The target was UPF0102 protein COA74_10475 from a Gammaproteobacteria bacterium.

Target sequence: MKVTSIELGREAETFAAKMLMDNGLHLIEKNVNFRVGELDLIMKDKDSLVFVEVKRRKQNKFGGALESITAVKKKRLTRAALAYLQRKKLMDKVACRFDLVAVTDTNGQLTAQWIKNIF

Starting minibinder sequence: MEEIFEYLKDSEDSPYVKLVLKMFRNRVKEIRKDKLSGKAADEKIREVLREFLPLLLPDDEEGKKELIKIIQ

This is the structural model for those sequences.
Amino acid sequence: MKVTSIELGREAETFAAKMLMDNGLHLIEKNVNFRVGELDLIMKDKDSLVFVEVKRRKQNKFGGALESITAVKKKRLTRAALAYLQRKKLMDKVACRFDLVAVTDTNGQLTAQWIKNIF
Amino acid sequence: MEEIFEYLKDSEDSPYVKLVLKMFRNRVKEIRKDKLSGKAADEKIREVLREFLPLLLPDDEEGKKELIKIIQ
Repeated sequence: MKVTSIELGREAETFAAKMLMDNGLHLIEKNVNFRVGELDLIMKDKDSLVFVEVKRRKQNKFGGALESITAVKKKRLTRAALAYLQRKKLMDKVACRFDLVAVTDTNGQLTAQWIKNIF
Repeated sequence: MEEIFEYLKDSEDSPYVKLVLKMFRNRVKEIRKDKLSGKAADEKIREVLREFLPLLLPDDEEGKKELIKIIQ
């Protein structure tokens, strides 16, 4: 795939979504935007709705260790999830959680690390 | 744990707070499904609460201190 930097971000999200589907999750939506924030991937894991943050990283000398998500980012993700649940009329109807997938690009080859329940 | 939810019950009228508490309750349920000892489960639940506290009571430091006491 010949890509711009925007397409590199979408490539990471597509890779993450494929890995999650290989693990039994179902893709609902990608790249949902609200004024209060955005959601990268929305997946279904059995009866749970899973909001997935995708981060693209290059490996460096400190490795691919994932940084903690700040409280500000957690609030933004939660507000975006609330907006989504209200739009879909799913408040009080489904369990939900936030996961992260770190996509590491090593010499053009992508790998993914899935971290469940980042909060 | 039931003490934590009772303390927060009056705060549940906000849709935002309802969502955060629902997520926290879900996380507790998943921890309790693991075959951890009661002490190990409680410690992990306290760690999860510390992750959720900034969302639950962002401007209420007294409420945060009360909740930390309850889970200790």

All structures and binding effects described here were computed, and none was measured in an experiment.

The first mutant of the binder, Y16I with R27M, F52M and P58V, was predicted to be very harmful compared with the starting design, which served as the reference. In the reference, Y16 lay against target T78 and R79, R27 against N117 and F52 against F119, while P58 grazed target K75. The mutant could not be placed reliably on the target. Removing both aromatic rings may have cost too much contact surface.

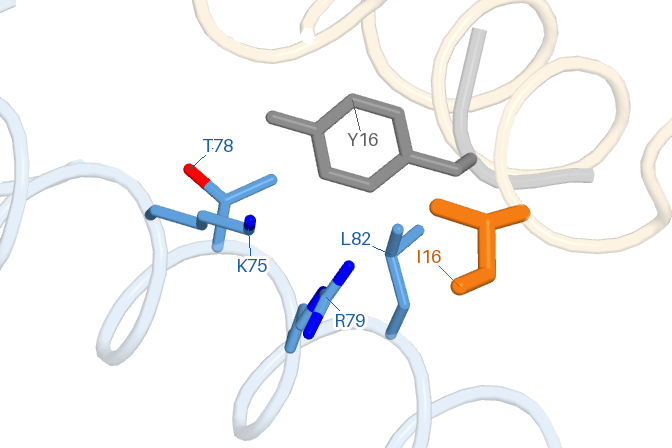
Y16I near target K75, T78, R79 and L82, with the old side chain in gray, the new one in orange and target residues in blue. Here and below, any dashes link polar atoms that lie close in one sampled model; only those that persist from model to model count as bonds in the text.

Y16A with F52Y came out behind in the prediction, again with an uncertain binding position. Alanine could hardly cover target T78 and R79 as tyrosine had, and F52Y brought a polar hydroxyl to a hydrophobic contact with target F119. Either could have been responsible.

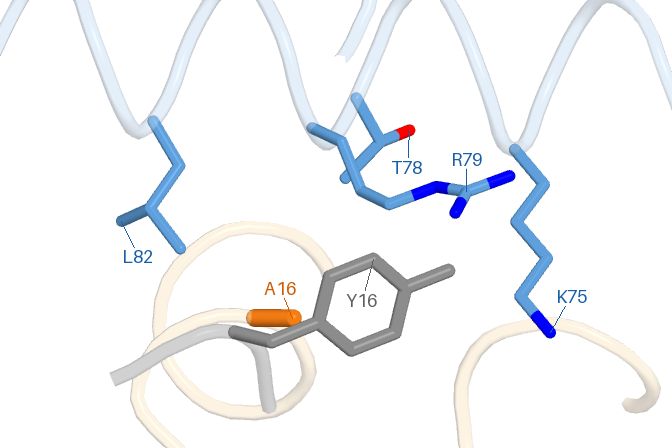
Y16A beside target T78, R79 and L82.

Combining P15T, K22V, M23E and L55I was predicted to destabilize the complex severely, and no dependable arrangement emerged. Binder M23 had rested on target C96, F98 and F119, a greasy patch where burying a charged glutamate would be costly. Valine also lacked the amine with which K22 could hydrogen-bond to the backbone of target V94.

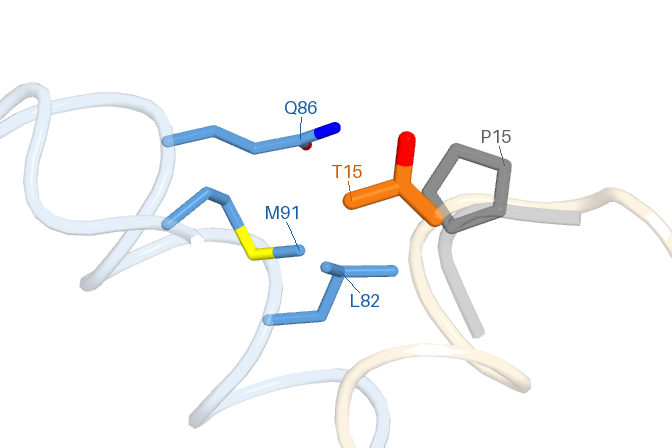
P15T, laid onto the earlier design's pose, near target L82, Q86 and M91.

Y16G with L19F was predicted to diminish binding sharply. Binder L19 had nestled against target L82 and L85, where a rigid ring might not fit. Glycine both removed the side chain at position 16 and probably weakened the first helix. The model could not settle on a placement.

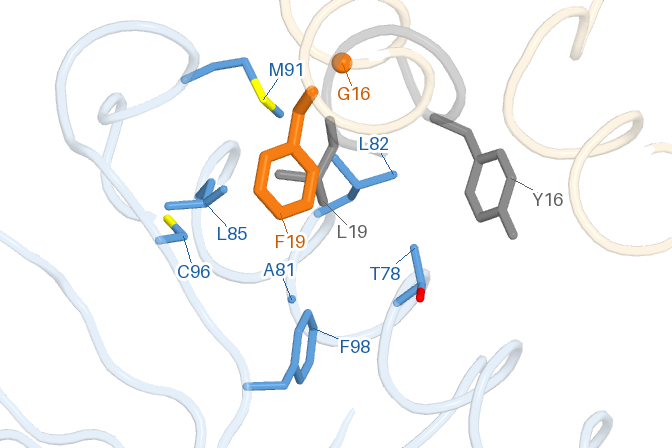
L19F and Y16G with target T78, A81, L82 and L85.

A mutant carrying L19E, K22Q, P54V and L55G fell far behind in the prediction and had no trustworthy bound structure. L19E put a charge where leucine had met target L82 and L85. L55G stripped away the side chain that had touched target K74, K75 and F119, so hydrophobic packing was plausibly lost on both binder helices.

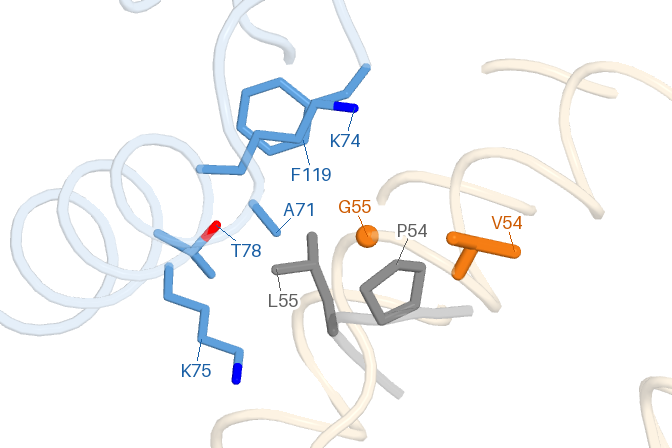
L55G and P54V, laid onto the earlier design's pose, near target A71, K74, K75 and F119.

Y16V with L55F was predicted to be harmful, and its docking was unclear. Valine is short and favors helices less than many residues do, making it an unlikely substitute for tyrosine against target T78 and R79. Phenylalanine may have crowded the space beside target K74, K75 and F119.

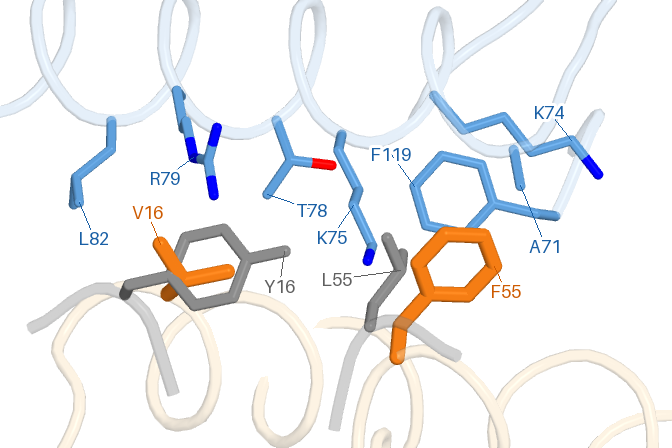
L55F and Y16V among target K74, K75, T78, R79 and F119.

L55I with P58E was predicted to be harmless but brought no clear gain. Isoleucine kept the leucine's contacts with target K74, K75 and F119. In the binder loop, E58 leaned on target K75 and formed a salt bridge with R79, while binder R27 gained a hydrogen bond to the backbone of target N117. Exposed polar contacts compete with water, which may explain the small return. The reference stayed unchanged.

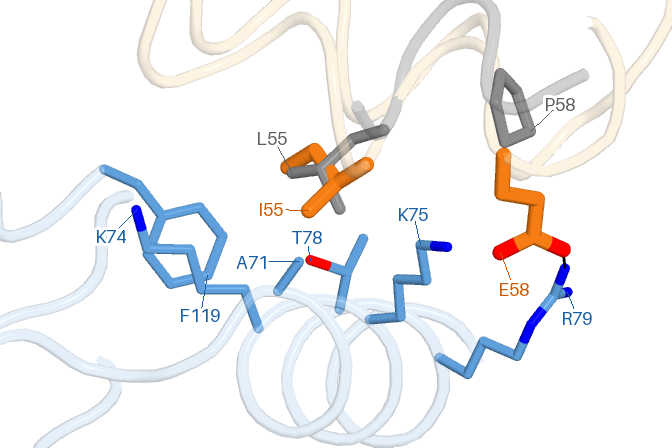
L55I and P58E near target K74, K75, R79 and F119.

For P15F with R27L, the prediction was a much less stable complex with no well-defined geometry. Phenylalanine may have been too bulky where proline had met target L82. Leucine at 27 offered less reach than arginine and no polar group for target N117.

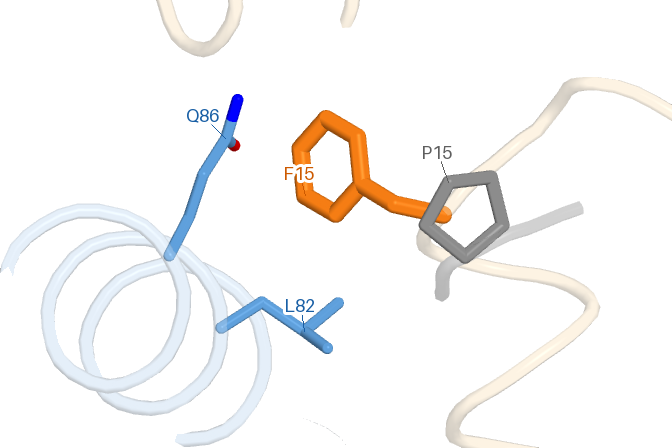
P15F beside target L82 and Q86.

M23W with E51Q was predicted to diminish binding and left the binder's position in doubt. Tryptophan probably adapted less easily than flexible methionine to target C96, F98 and F119. Neutral glutamine could not preserve the salt bridge between binder E51 and target K74.

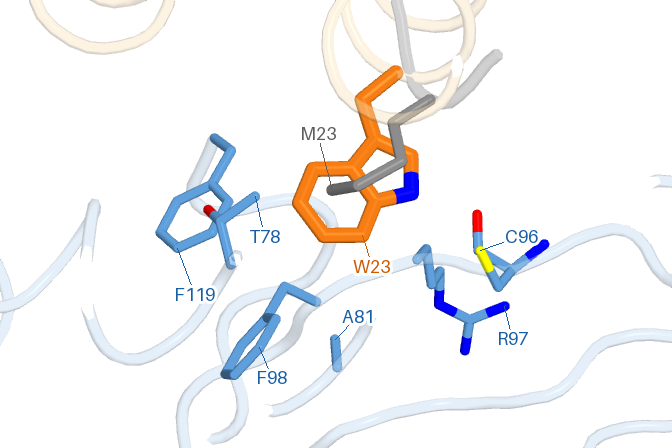
M23W facing target C96, F98 and F119.

P15L with P58E came out far ahead in the prediction and became the new reference. Like proline, L15 contacted target L82, but leucine offers more hydrophobic surface and a backbone better suited to a helix. Binder D13 also gained a salt bridge with target R79. E58 made no lasting contact and had already appeared in a neutral mutant, so P15L was the likelier contributor, although it was not tested alone.

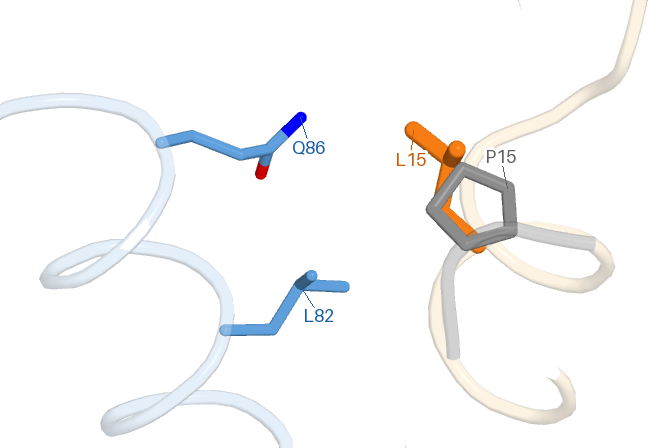
P15L next to target L82 and Q86.

On this new background, L15W with Y16D was predicted to be highly harmful, and no convincing complex formed. Tryptophan may have overfilled the site at target L82. Aspartate, although opposite in charge to target R79, could not supply the broad face that tyrosine had laid across T78 and R79.

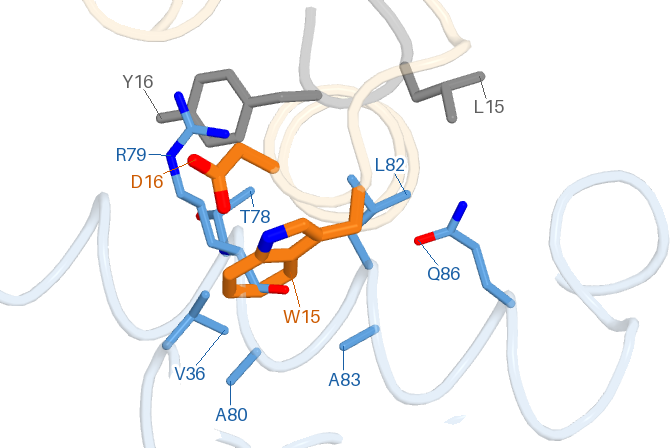
L15W and Y16D, laid onto the earlier design's pose, near target T78, R79, L82 and Q86.

Y16H with M23L was predicted to destabilize the complex greatly, leaving its arrangement unresolved. Histidine offered target T78 and R79 a smaller, more polar ring. Leucine kept position 23 hydrophobic, but its branched shape may have matched target C96 and F98 less well.

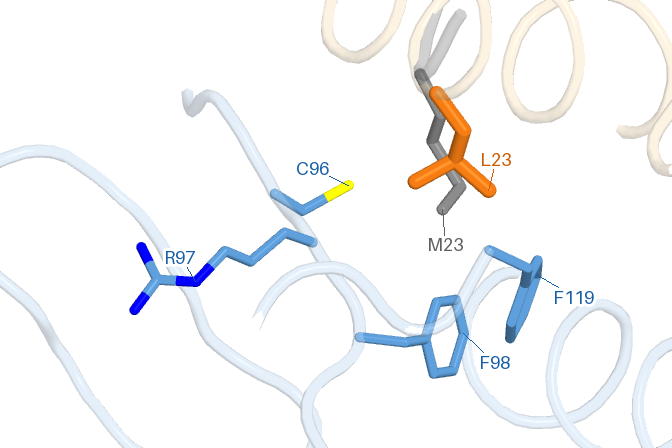
M23L near target C96, F98 and F119.

E12Q with K18R was predicted to boost binding, and both mutations joined the reference. Q12 only brushed target R79, L82 and Q86, as glutamate had. R18 kept the lysine's salt bridge with target D92 but not its packing on M91, and binder K22 lost a hydrogen bond to the M91 backbone. These contacts did not explain the gain.

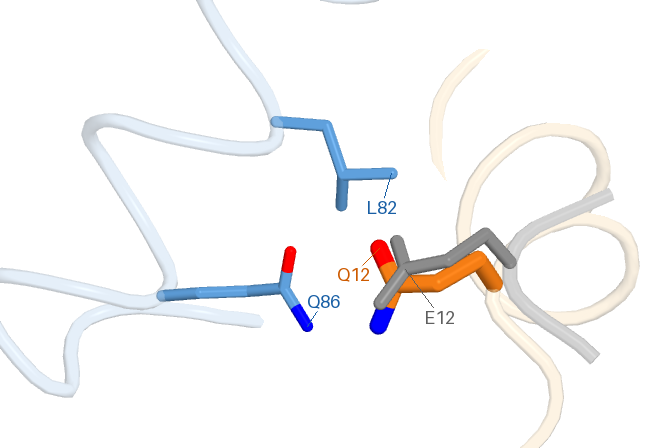
E12Q beside target L82 and Q86.

E3W with L55I came out well behind in the prediction. Neither residue at position 3 steadily touched the target. I55 retained target K74 and F119 but lost K75, and binder L19 lost contact with target T78 and A81. The binder may have shifted, although L55I had been tolerated earlier, so the large penalty had no simple explanation.

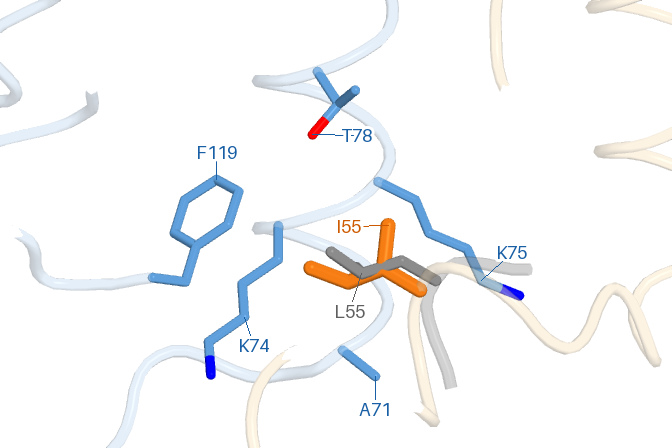
L55I among target K74, K75 and F119.

Y16F with K22F was predicted to diminish binding substantially. F16 still lay on target T78 and R79. F22 packed against target D92 and V94 but gave up the hydrogen bond to the V94 backbone, and binder M23 lost touch with target F119. Covering polar groups with a ring that could not hydrogen-bond to them was a plausible cost, though the missing tyrosine hydroxyl might also have mattered.

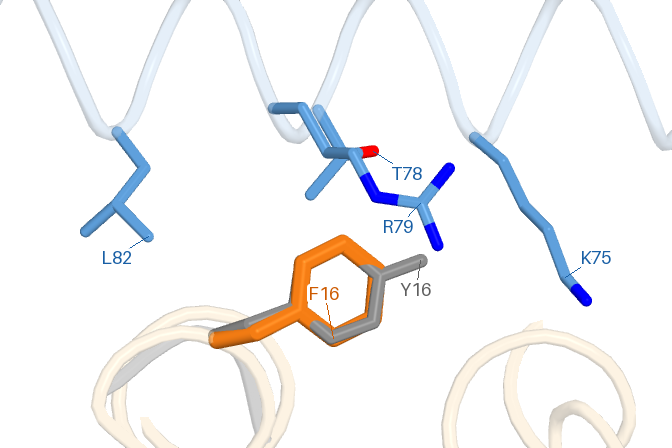
Y16F near target T78, R79 and L82.

M23I with E30G was predicted to be harmless, without displacing the reference. I23 held on to target C96 and F98 but not F119, and G30 lost the glutamate's faint contact with target N117. The backbone of binder P54 gained a hydrogen bond to target K75. Position 23 apparently could accept another hydrophobic residue of similar size.

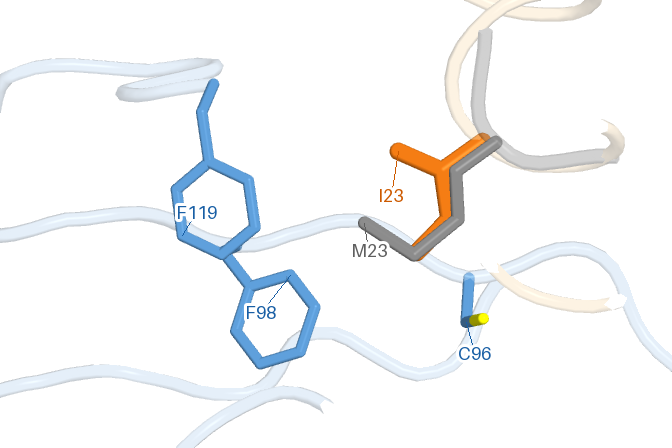
M23I facing target C96, F98 and F119.

L15V with Y16N was predicted to be strongly harmful, with no reliable docking. Binder L15 had spanned target L82 and M91, which the shorter valine might not manage. Asparagine left little to pack against target T78 and R79.

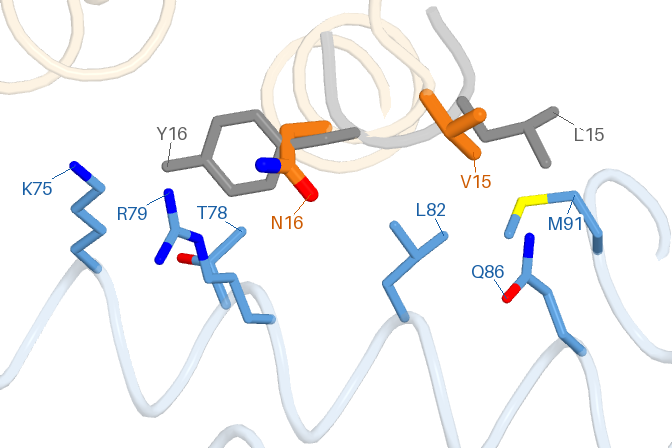
L15V and Y16N with target T78, R79, L82 and M91.

Together, E3W, S11R, P54A and L57P were predicted to be helpful and were carried forward. W3 and R11 had no steady target contact, A54 grazed target K75, and P57 grazed target R79. Binder E51 regained its salt bridge with target K74, while L19 lost target T78 and A81, and M23 lost F119. Changing the prolines may have adjusted the end of the second helix and the following loop, but no single mutation could be credited. The result also suggested that W3 was not harmful in every setting.

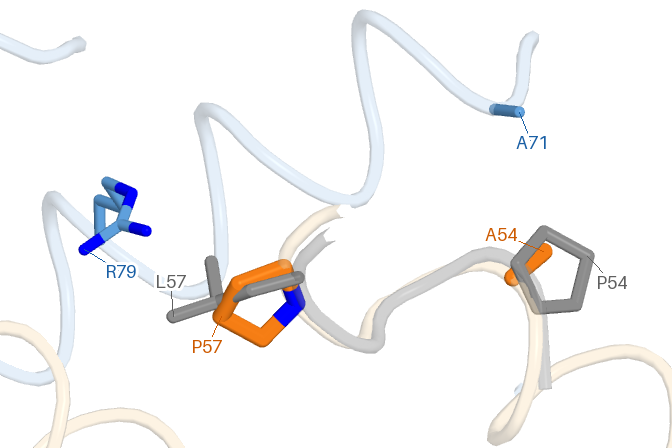
P54A and L57P near target A71 and R79.

This mutant was the best overall, with a confidently modelled interface and a large predicted advantage over the start. It carried E3W, S11R, E12Q, P15L, K18R, P54A, L57P and P58E.

Final sequence: MEWIFEYLKDRQDSLYVRLVLKMFRNRVKEIRKDKLSGKAADEKIREVLREFLALLPEDDEEGKKELIKIIQ

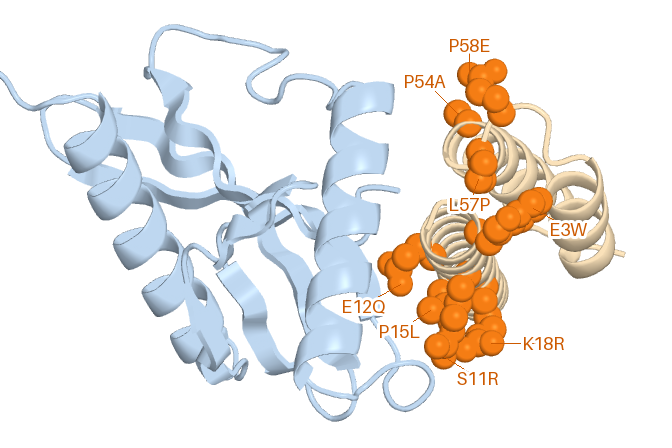
The whole final complex, with the target in pale blue, the binder in pale orange and side chains that differ from the start as orange spheres.

The predictions favored a hydrophobic face of medium-sized side chains on the binder's first helix: L15 on target L82 and M91, L19 on L82 and L85, and methionine, or perhaps isoleucine, at 23 on C96 and F98. Beside them, Y16 covered target T78 and R79. Every mutant that replaced this tyrosine fell behind, though each carried other mutations too. From the second helix, aromatic F52 met target F119, and L55 met K74, K75 and F119.

Around this core, the favored design matched charges, pairing binder D13 with target R79, R18 with D92, and E51 with K74. Binder Q12, K22 and E30 hydrogen-bonded to target Q86, the V94 backbone and N117, respectively, and binder R27 also rested on N117.

Judging from these combined mutants, the predictions argued against large rings at binder positions 15, 19, 23 and 55, charges at 19 and 23, small residues at 16 and 55, and hydrophobic replacements for K22 or R27.